Student: The target is a rhodanese-like domain-containing protein from Clostridiaceae, possibly just one domain of it: MYKDIDITESIKLIDENKDLIILDVRTEEEYKEDGYIKNAKLIPLGRLLFSIDELDGYEDSPILVYCRRGSRSMQACEILEDNGFTELYNMMGGFSKLVNEGPKELWNK

The starting binder is a nanobody: EVQLVESGGGLVQTGGSLRLSCTASGSLFIFSSMGWYRQVPGTQYELVAGILSSGKAIYEDSVKGRFTISRDNAKNTLYLQMNSLKPEDTGMYYCAGLNRTTRAVSWGQGTQVTVSS

Modelled complex:
């Protein structure tokens, strides 16, 4: 079961959990052109189902999943849940909301 | 080692249909998830449709409503029904399966789908 959390909760999670895995499921083009959350690992949704081994060892780690607006990251959480990942957070509003409302220090361009 | 073999590709006119099959040399129970990927020339592989161990289907947005994935474990076969085909659906289509224990991915050899205008 994954949890939908808002931007405020997401920022708190990032600040309080140094071992948090931040998973960006946008396209490579979005990552390169729009910026990304610092330390995010990029696995586009379109290849995540068959790239699960890139997350081997993190099945019980907290993972914050984001995309542009929250829809693709919800599907990513379903894929991860199906594959035994136990502490999943979906960032509601996605990268777009973080850029508009969150601290600039959390992301790169 | 379980091998995956695709069939059912071919040449079809815009608006037509094809049904792809992916038959395993052994039991599909070794796979948690399966899916169909396609490669359009000059691009990376992208998931077209996936089916999770729960039976839930996942579709790329451009194929939703037109394509249907299904899995028949008794026949060791994964299917992709492709309706209302468009020229942009042209590509090599690959079957893949995710090993539930090792998380290794098995890939088929691919089957060509060509949609003519």
């Amino acid at each position: 079961m994954y949890k939908d959390i808002d931007i405020t909760e997401s920022i708190k999670l990032i600040d309080e959990n140094k071992d948090l895995i931040i998973l960006d499921v946008r396209t490579e083009e979005e990552y390169k052109e729009d910026g990304y959350i610092k330390n995010a690992k990029l696995i586009p949704l379109g290849r995540l189902l068959f790239s699960i081994d890139e997350l081997d060892g993190y099945e019980d780690s907290p993972i914050l999943v984001y995309c542009r607006r929250g829809s693709r990251s919800m599907q990513a959480c379903e894929i991860l849940e199906d594959n035994g990942f136990t502490e999943l957070y979906n960032m509601m509003g996605g990268f777009s909301k973080l850029v508009n409302e969150g601290p600039k220090e959390l992301w790169n361009k | 080692e379980v091998q995956l073999v695709e069939s059912g590709g071919g040449l079809v006119q815009t608006g037509g249909s094809l049904r792809l099959s992916c038959t395993a040399s052994g039991s599909l129970f070794i796979f948690s998830s399966m899916g169909w990927y396609r490669q359009v020339p000059g691009t990376q592989y992208e998931l077209v449709a996936g089916i999770l161990s729960s039976g839930k289907a996942i579709y790329e947005d451009s194929v939703k409503g037109r394509f249907t994935i299904s899995r028949d474990n008794a026949k060791n076969t994964l299917y992709l029904q492709m309706n209302s085909l468009k020229p942009e659906d042209t590509g090599m289509y690959y079957c893949a399966g995710l090993n539930r224990t090792t998380r290794a991915v098995s890939w088929g050899q691919g089957t060509q789908v060509t949609v003519s205008s």

How does it sit?

Tutor: The structures and binding effects here are model predictions, and experiments might show otherwise. Numbering runs sequentially along each chain, not by an antibody scheme.

Binder Y37, A96, L98 and V105 gather around F50 in a target loop, while binder S33 meets target L49 and binder L47 shares a backbone hydrogen bond with target G46. CDR2 lies along a target helix, with L52 and S53 at target D82, K56 pairing with E78, and I58 against I79. In CDR3, R103 forms salt bridges with target D56 and E59.

Student: Each candidate is compared with the parent, the best design so far. What do the binder swaps L52Y, L98W and V105I do?

Tutor: They bring a large predicted loss. All three enlarge side chains that rested against target D82 or F50, so crowding is plausible, but the candidate has no reliable pose to confirm it.

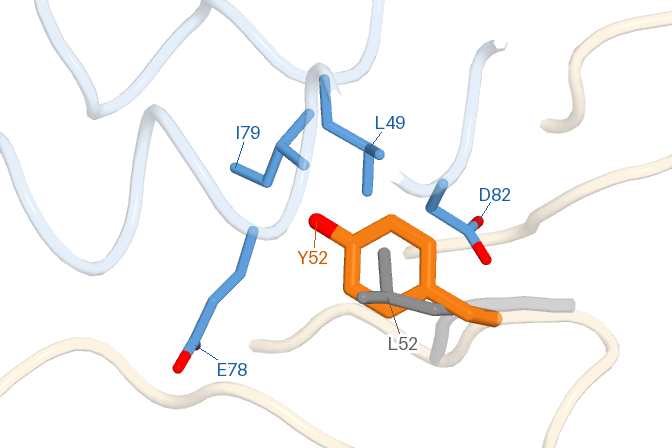
L52Y is overlaid on the parent's pose, with the old side chain gray, the new one orange, and target L49, E78, I79 and D82 blue. Throughout, dashed lines are the polar contacts of just the one model drawn; some don't hold up in repeat predictions, and the text doesn't count them.

Student: What about I58R?

Tutor: Predicted affinity is lower. The isoleucine made a hydrophobic contact with target I79, which a charged side chain probably suits less well, though the arginine's placement is uncertain.

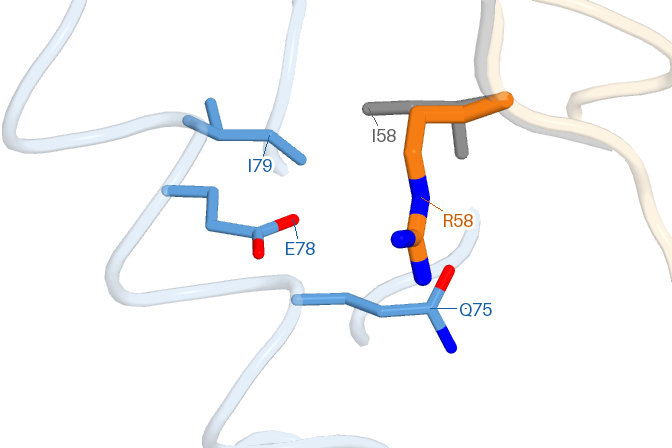
I58R is overlaid on the parent's pose near target Q75, E78 and I79.

Student: And M34L, I58M and R103Y together?

Tutor: This candidate is predicted to bind more weakly. Tyrosine cannot reproduce the arginine's salt bridges to target D56 and E59. That may matter, but the pose is unresolved and the other swaps could contribute.

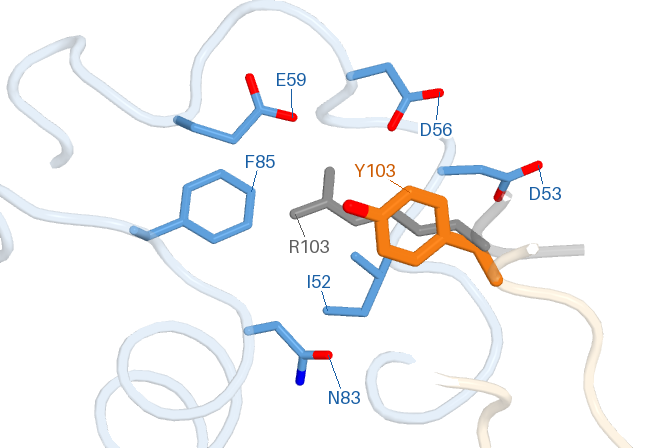
R103Y appears with target I52, D56, E59 and N83.

Student: How does S53N fare?

Tutor: It gives a predicted gain and becomes the parent. Asparagine keeps the backbone hydrogen bond to target D82, although the serine's side-chain bond goes. Binder S54 gains a backbone bond to D82, binder L52 reaches target L49, and binder L98 reaches target I52, so the benefit may come from how the neighbors settle.

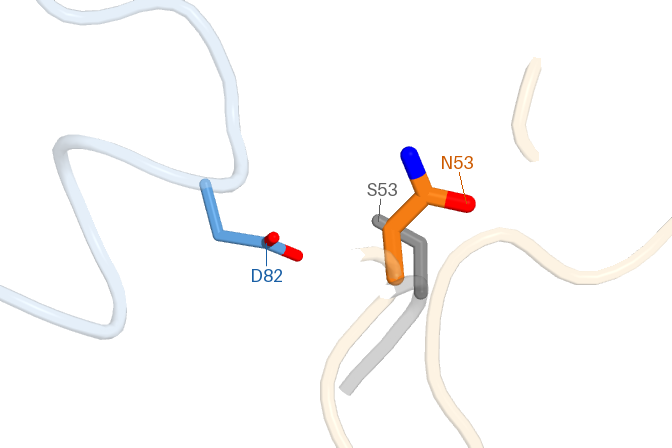
S53N is shown beside target D82.

Student: What happens with L52F?

Tutor: Predicted affinity is much lower. The leucine nestles among target L49, E78, I79 and D82. A rigid aromatic ring may not fit there, though no dependable pose shows a clash.

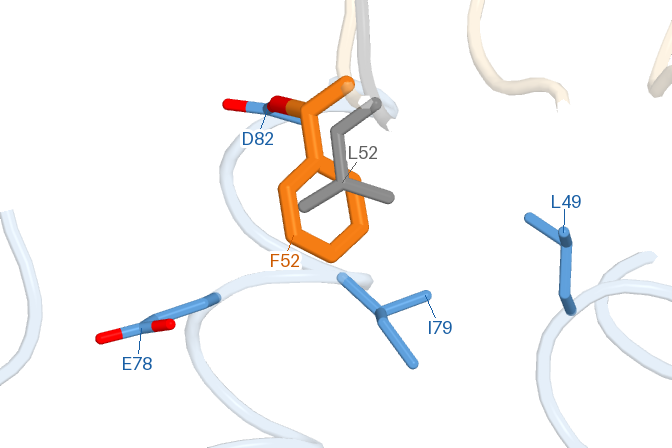
L52F is drawn among target L49, E78, I79 and D82.

Student: And L52I?

Tutor: That is a predicted loss. Of the leucine's partners, isoleucine keeps only target D82, and binder L47 loses its backbone bond to target G46. The two side chains are the same size, so branching nearer the backbone probably fits this parent less well.

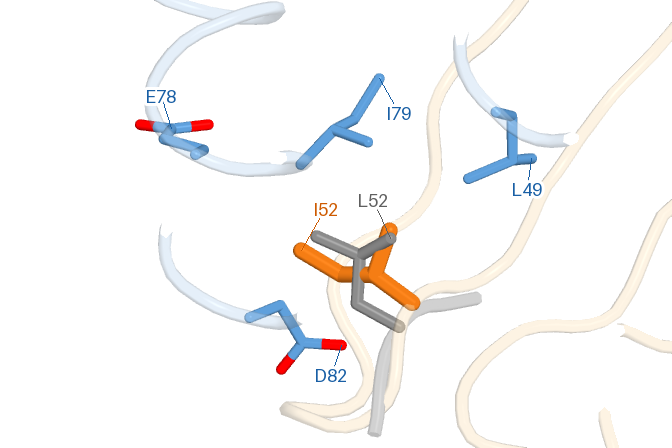
L52I appears with target L49, E78, I79 and D82.

Student: What do S33F, L52D and L98I do?

Tutor: The candidate is predicted to bind far more weakly. Phenylalanine removes the hydroxyl that bonds to target D82 in the parent, and aspartate would put a negative charge near target E78 and D82. Either could hurt, as could reshaping binder L98, but the pose is too uncertain to say.

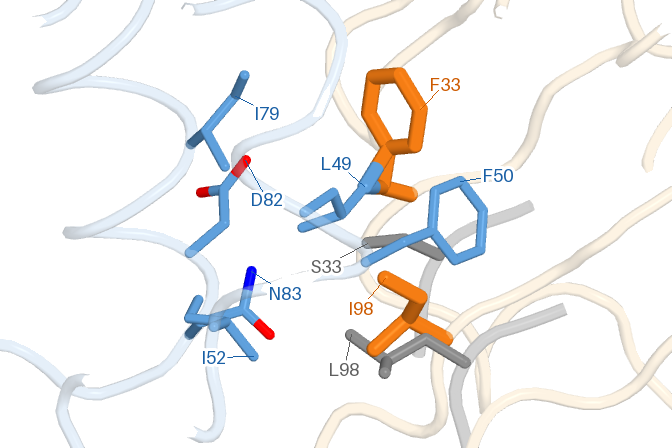
L98I and S33F are shown with target L49, F50, I52 and D82.

Student: What about R103F alone?

Tutor: The predicted loss is large. The arginine lay against target I52, paired with D56 and E59, and hydrogen-bonded to the N83 backbone. Phenylalanine offers neither charge nor a side-chain donor, which likely explains why no convincing pose emerges.

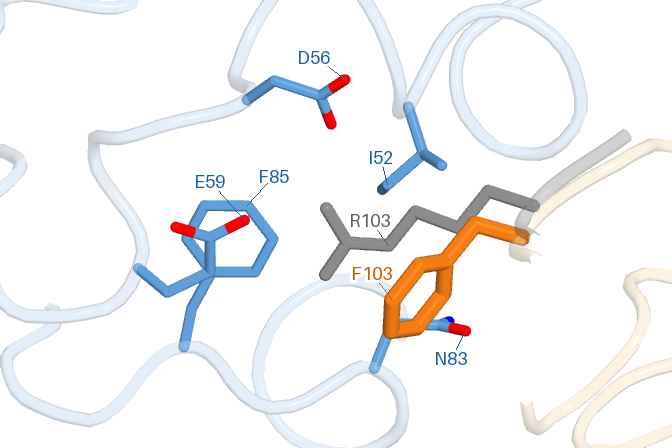
R103F is drawn with target I52, D56, E59 and N83.

Student: And S33H, G97F and L98I?

Tutor: Predicted affinity is far lower. Two small residues near target L49 and F50 become rings, while the leucine against F50 changes shape. Overfilling is a reasonable guess, but the candidate cannot be placed reliably.

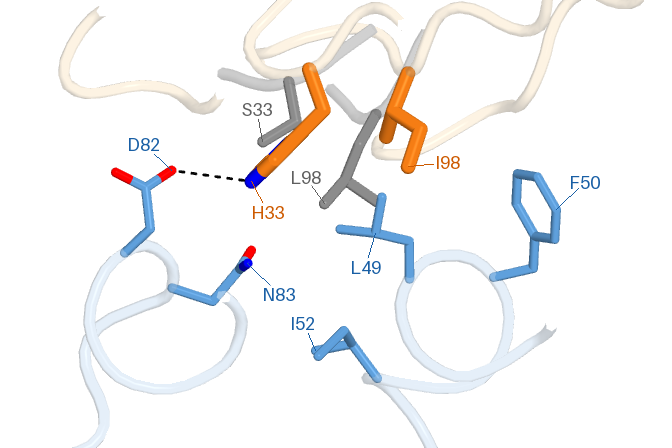
S33H and L98I appear near target L49, F50, I52 and D82.

Student: How about S32D, S33T and G97A?

Tutor: They give a predicted loss. Threonine still meets target L49 but drops the serine's hydrogen bond to D82, and binder S54 loses its backbone bond there too. Little seems to compensate, since the aspartate finds no lasting partner and the alanine only grazes target F50.

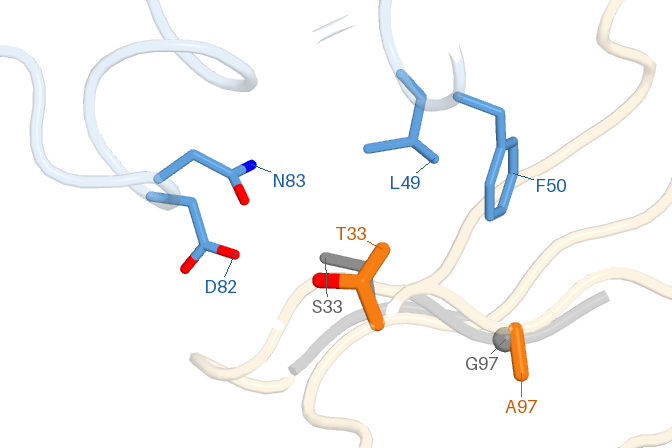
S33T and G97A are shown with target L49, F50, D82 and N83.

Student: What does S33N do?

Tutor: Predicted affinity is higher, so S33N joins S53N in the parent. Where serine bonded to target D82, asparagine bonds to the backbone of target L49 and lies against both L49 and F50. Its longer polar side chain seems suited to reaching that loop.

The surroundings shift too. Binder Y37 and L47 now touch target G46 and L45 respectively, and binder Y59 gains a backbone bond to target Q75. The backbone bonds from binder L47 and N53 go, as does binder L52's contact with target L49.

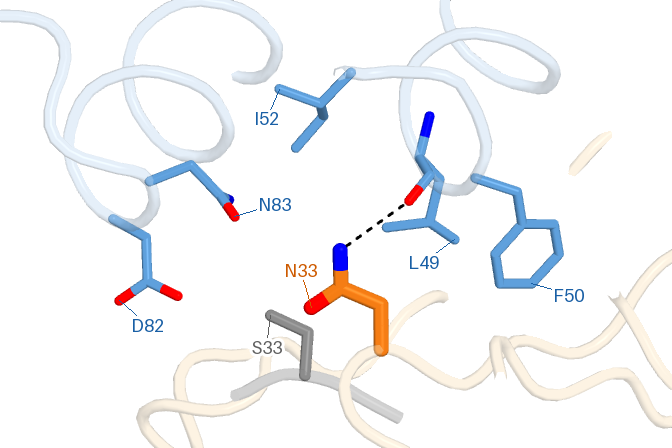
S33N is drawn with target L49, F50, D82 and N83.

Student: And G97L?

Tutor: It is predicted to bind much more weakly. The glycine only brushed target F50, and the leucine candidate has no trustworthy pose, so contacts explain little. The position may lack room or need glycine's backbone freedom.

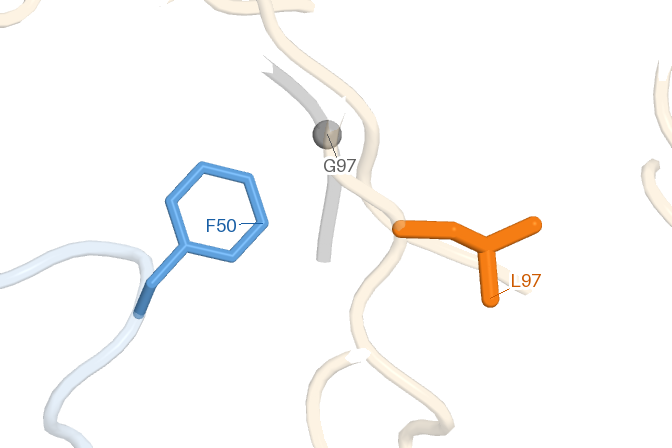
G97L appears beside target F50.

Student: What of L52P, R103A and V105T?

Tutor: Together they cause a large predicted loss. Proline could distort CDR2 beside target I79 and D82, and threonine makes a contact with target F50 more polar. Binder R103 only skims target D53 in this parent, so broken salt bridges cannot be assumed. With no clear pose, the causes stay entangled.

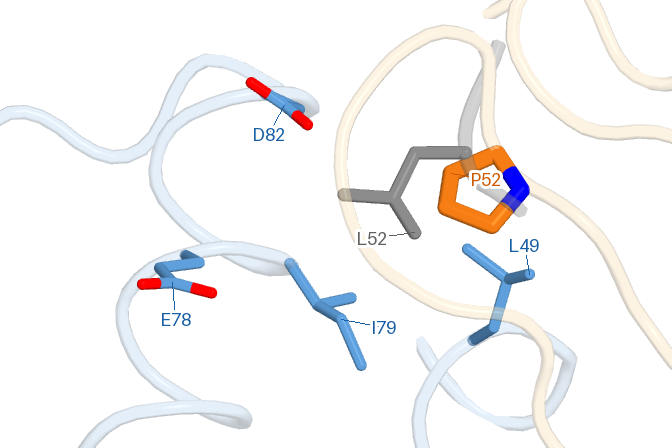
L52P is shown among target L49, E78, I79 and D82.

Student: How does S54H fare?

Tutor: Predicted affinity is much lower. Serine hydrogen-bonded to target D82, whereas histidine hardly makes contact. The ring probably cannot place a donor where the small hydroxyl sat.

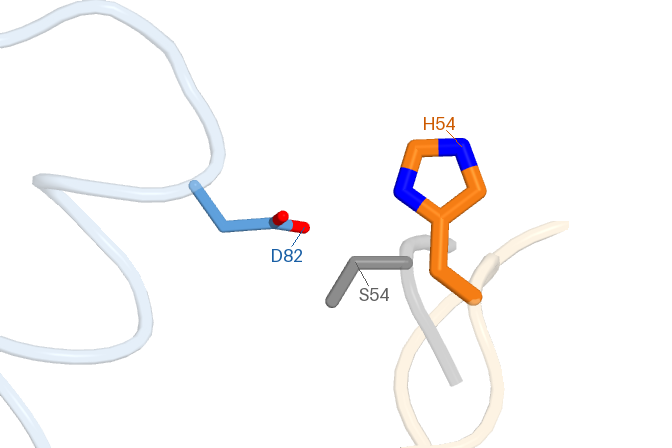
S54H is drawn next to target D82.

Student: And S54T?

Tutor: This also brings a large predicted loss. Threonine keeps the hydrogen bond and even rests against target D82, so the local contacts do not explain it. Elsewhere, binder N33 loses target F50 and binder L47 loses target L45. Both swaps at this position suggest that extra bulk is poorly tolerated.

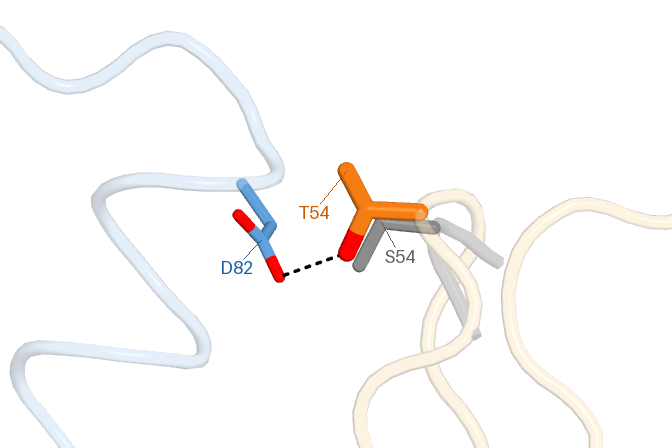
S54T appears next to target D82.

Student: What happens with M34V?

Tutor: The candidate is predicted to bind more weakly. Methionine lightly touched target L49 and F50, while valine brushes only L49, and binder L47 loses target L45. This side chain usually points into a nanobody's core, so the effect may be indirect.

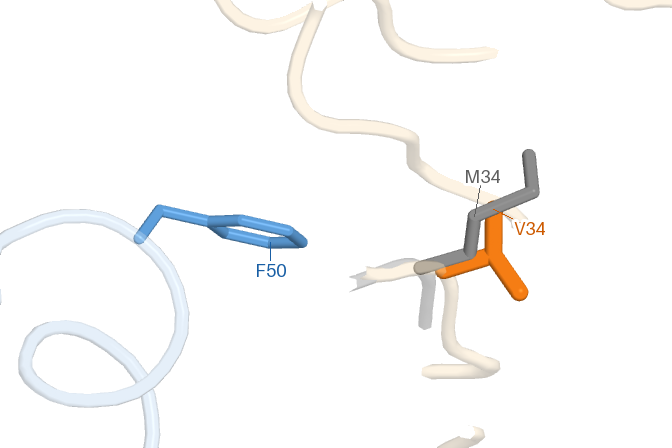
M34V is shown with target F50.

Student: What about S32G, L52I and I58F?

Tutor: They produce a predicted gain, and all three pass into the parent. Binder position 32 has no stable target contact before or after, position 52 still meets target I79 and D82, and position 58 still meets Q75 and I79. Binder N33 gains a hydrogen bond to target N83, and binder N53 gains bonds to D82, while binder Y37 and L47 let go of target G46 and L45.

Phenylalanine may cover the helix better, and glycine may relax CDR1, but no swap can take the credit alone. L52I by itself was a predicted loss in an earlier parent, so it either depends on context or is outweighed here.

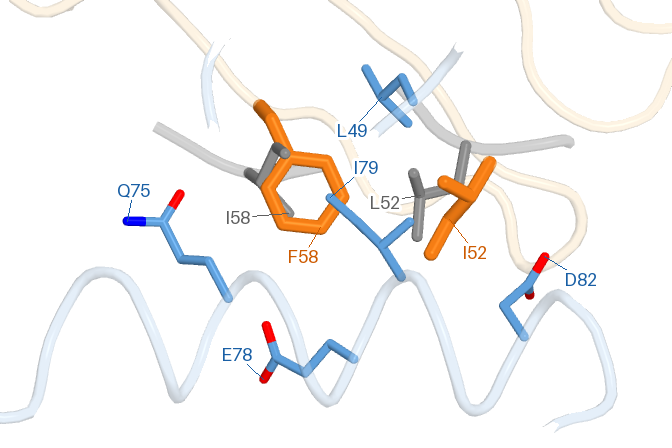
L52I and I58F are drawn with target Q75, E78, I79 and D82.

Student: And N53G, L98I and V105I?

Tutor: Predicted affinity is lower, so the parent stays. Of the asparagine's network with target D82, glycine retains only the bond from its own backbone. Both isoleucines still meet target F50, but binder position 98 loses target I52. Binder L47 gains contact with F50 as binder N33 loses it. The thinner hold on D82 is one plausible cause.

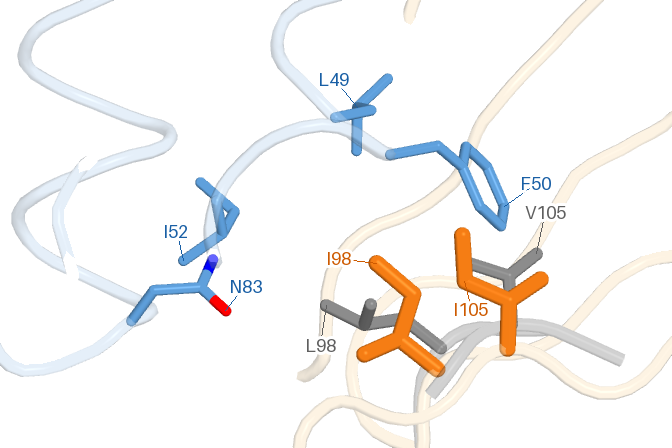
L98I and V105I appear with target L49, F50, I52 and N83.

Student: Which design comes out best overall?

Tutor: The one carrying S32G, S33N, L52I, S53N and I58F. Its interface is confidently modelled, and its predicted affinity is much higher than the starting design's. Its sequence is: EVQLVESGGGLVQTGGSLRLSCTASGSLFIFGNMGWYRQVPGTQYELVAGIINSGKAFYEDSVKGRFTISRDNAKNTLYLQMNSLKPEDTGMYYCAGLNRTTRAVSWGQGTQVTVSS

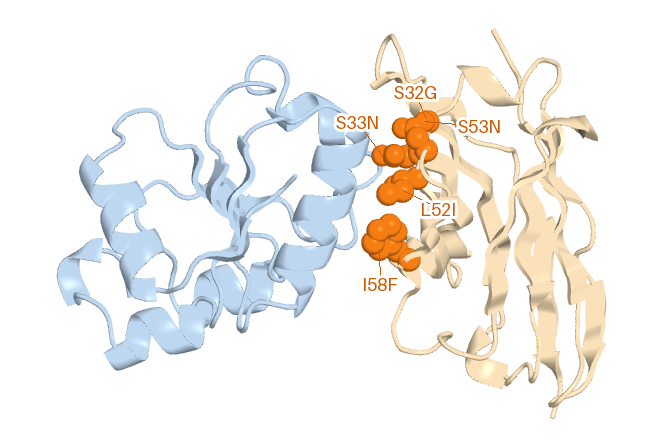
The whole final complex shows the target in pale blue, the binder in pale orange, and side chains that differ from the start as orange spheres.

Student: So what does this target want from a binder?

Tutor: The predictions favor hydrophobic cover for target F50, supplied by binder Y37, A96, L98 and V105, with binder L47 against target L49. They favor asparagine at binder position 33, where it can bond to the target's L49 backbone and N83.

Along the helix, they favor compact hydrogen-bonding residues around target D82, namely asparagine at binder position 53 and serine at 54. Target I79 is covered by a branched aliphatic residue at binder position 52 and a hydrophobic one at 58. Positive charges meet the target's acids, with binder K56 at E78 and binder R103 at D56 and E59.

In the binder, the predictions argue against an aromatic ring at 52 or 103, arginine at 58, valine at 34, and added bulk at 54 or 97. At 54, even one extra methyl group brings a large predicted loss, although the hydrogen bond survives.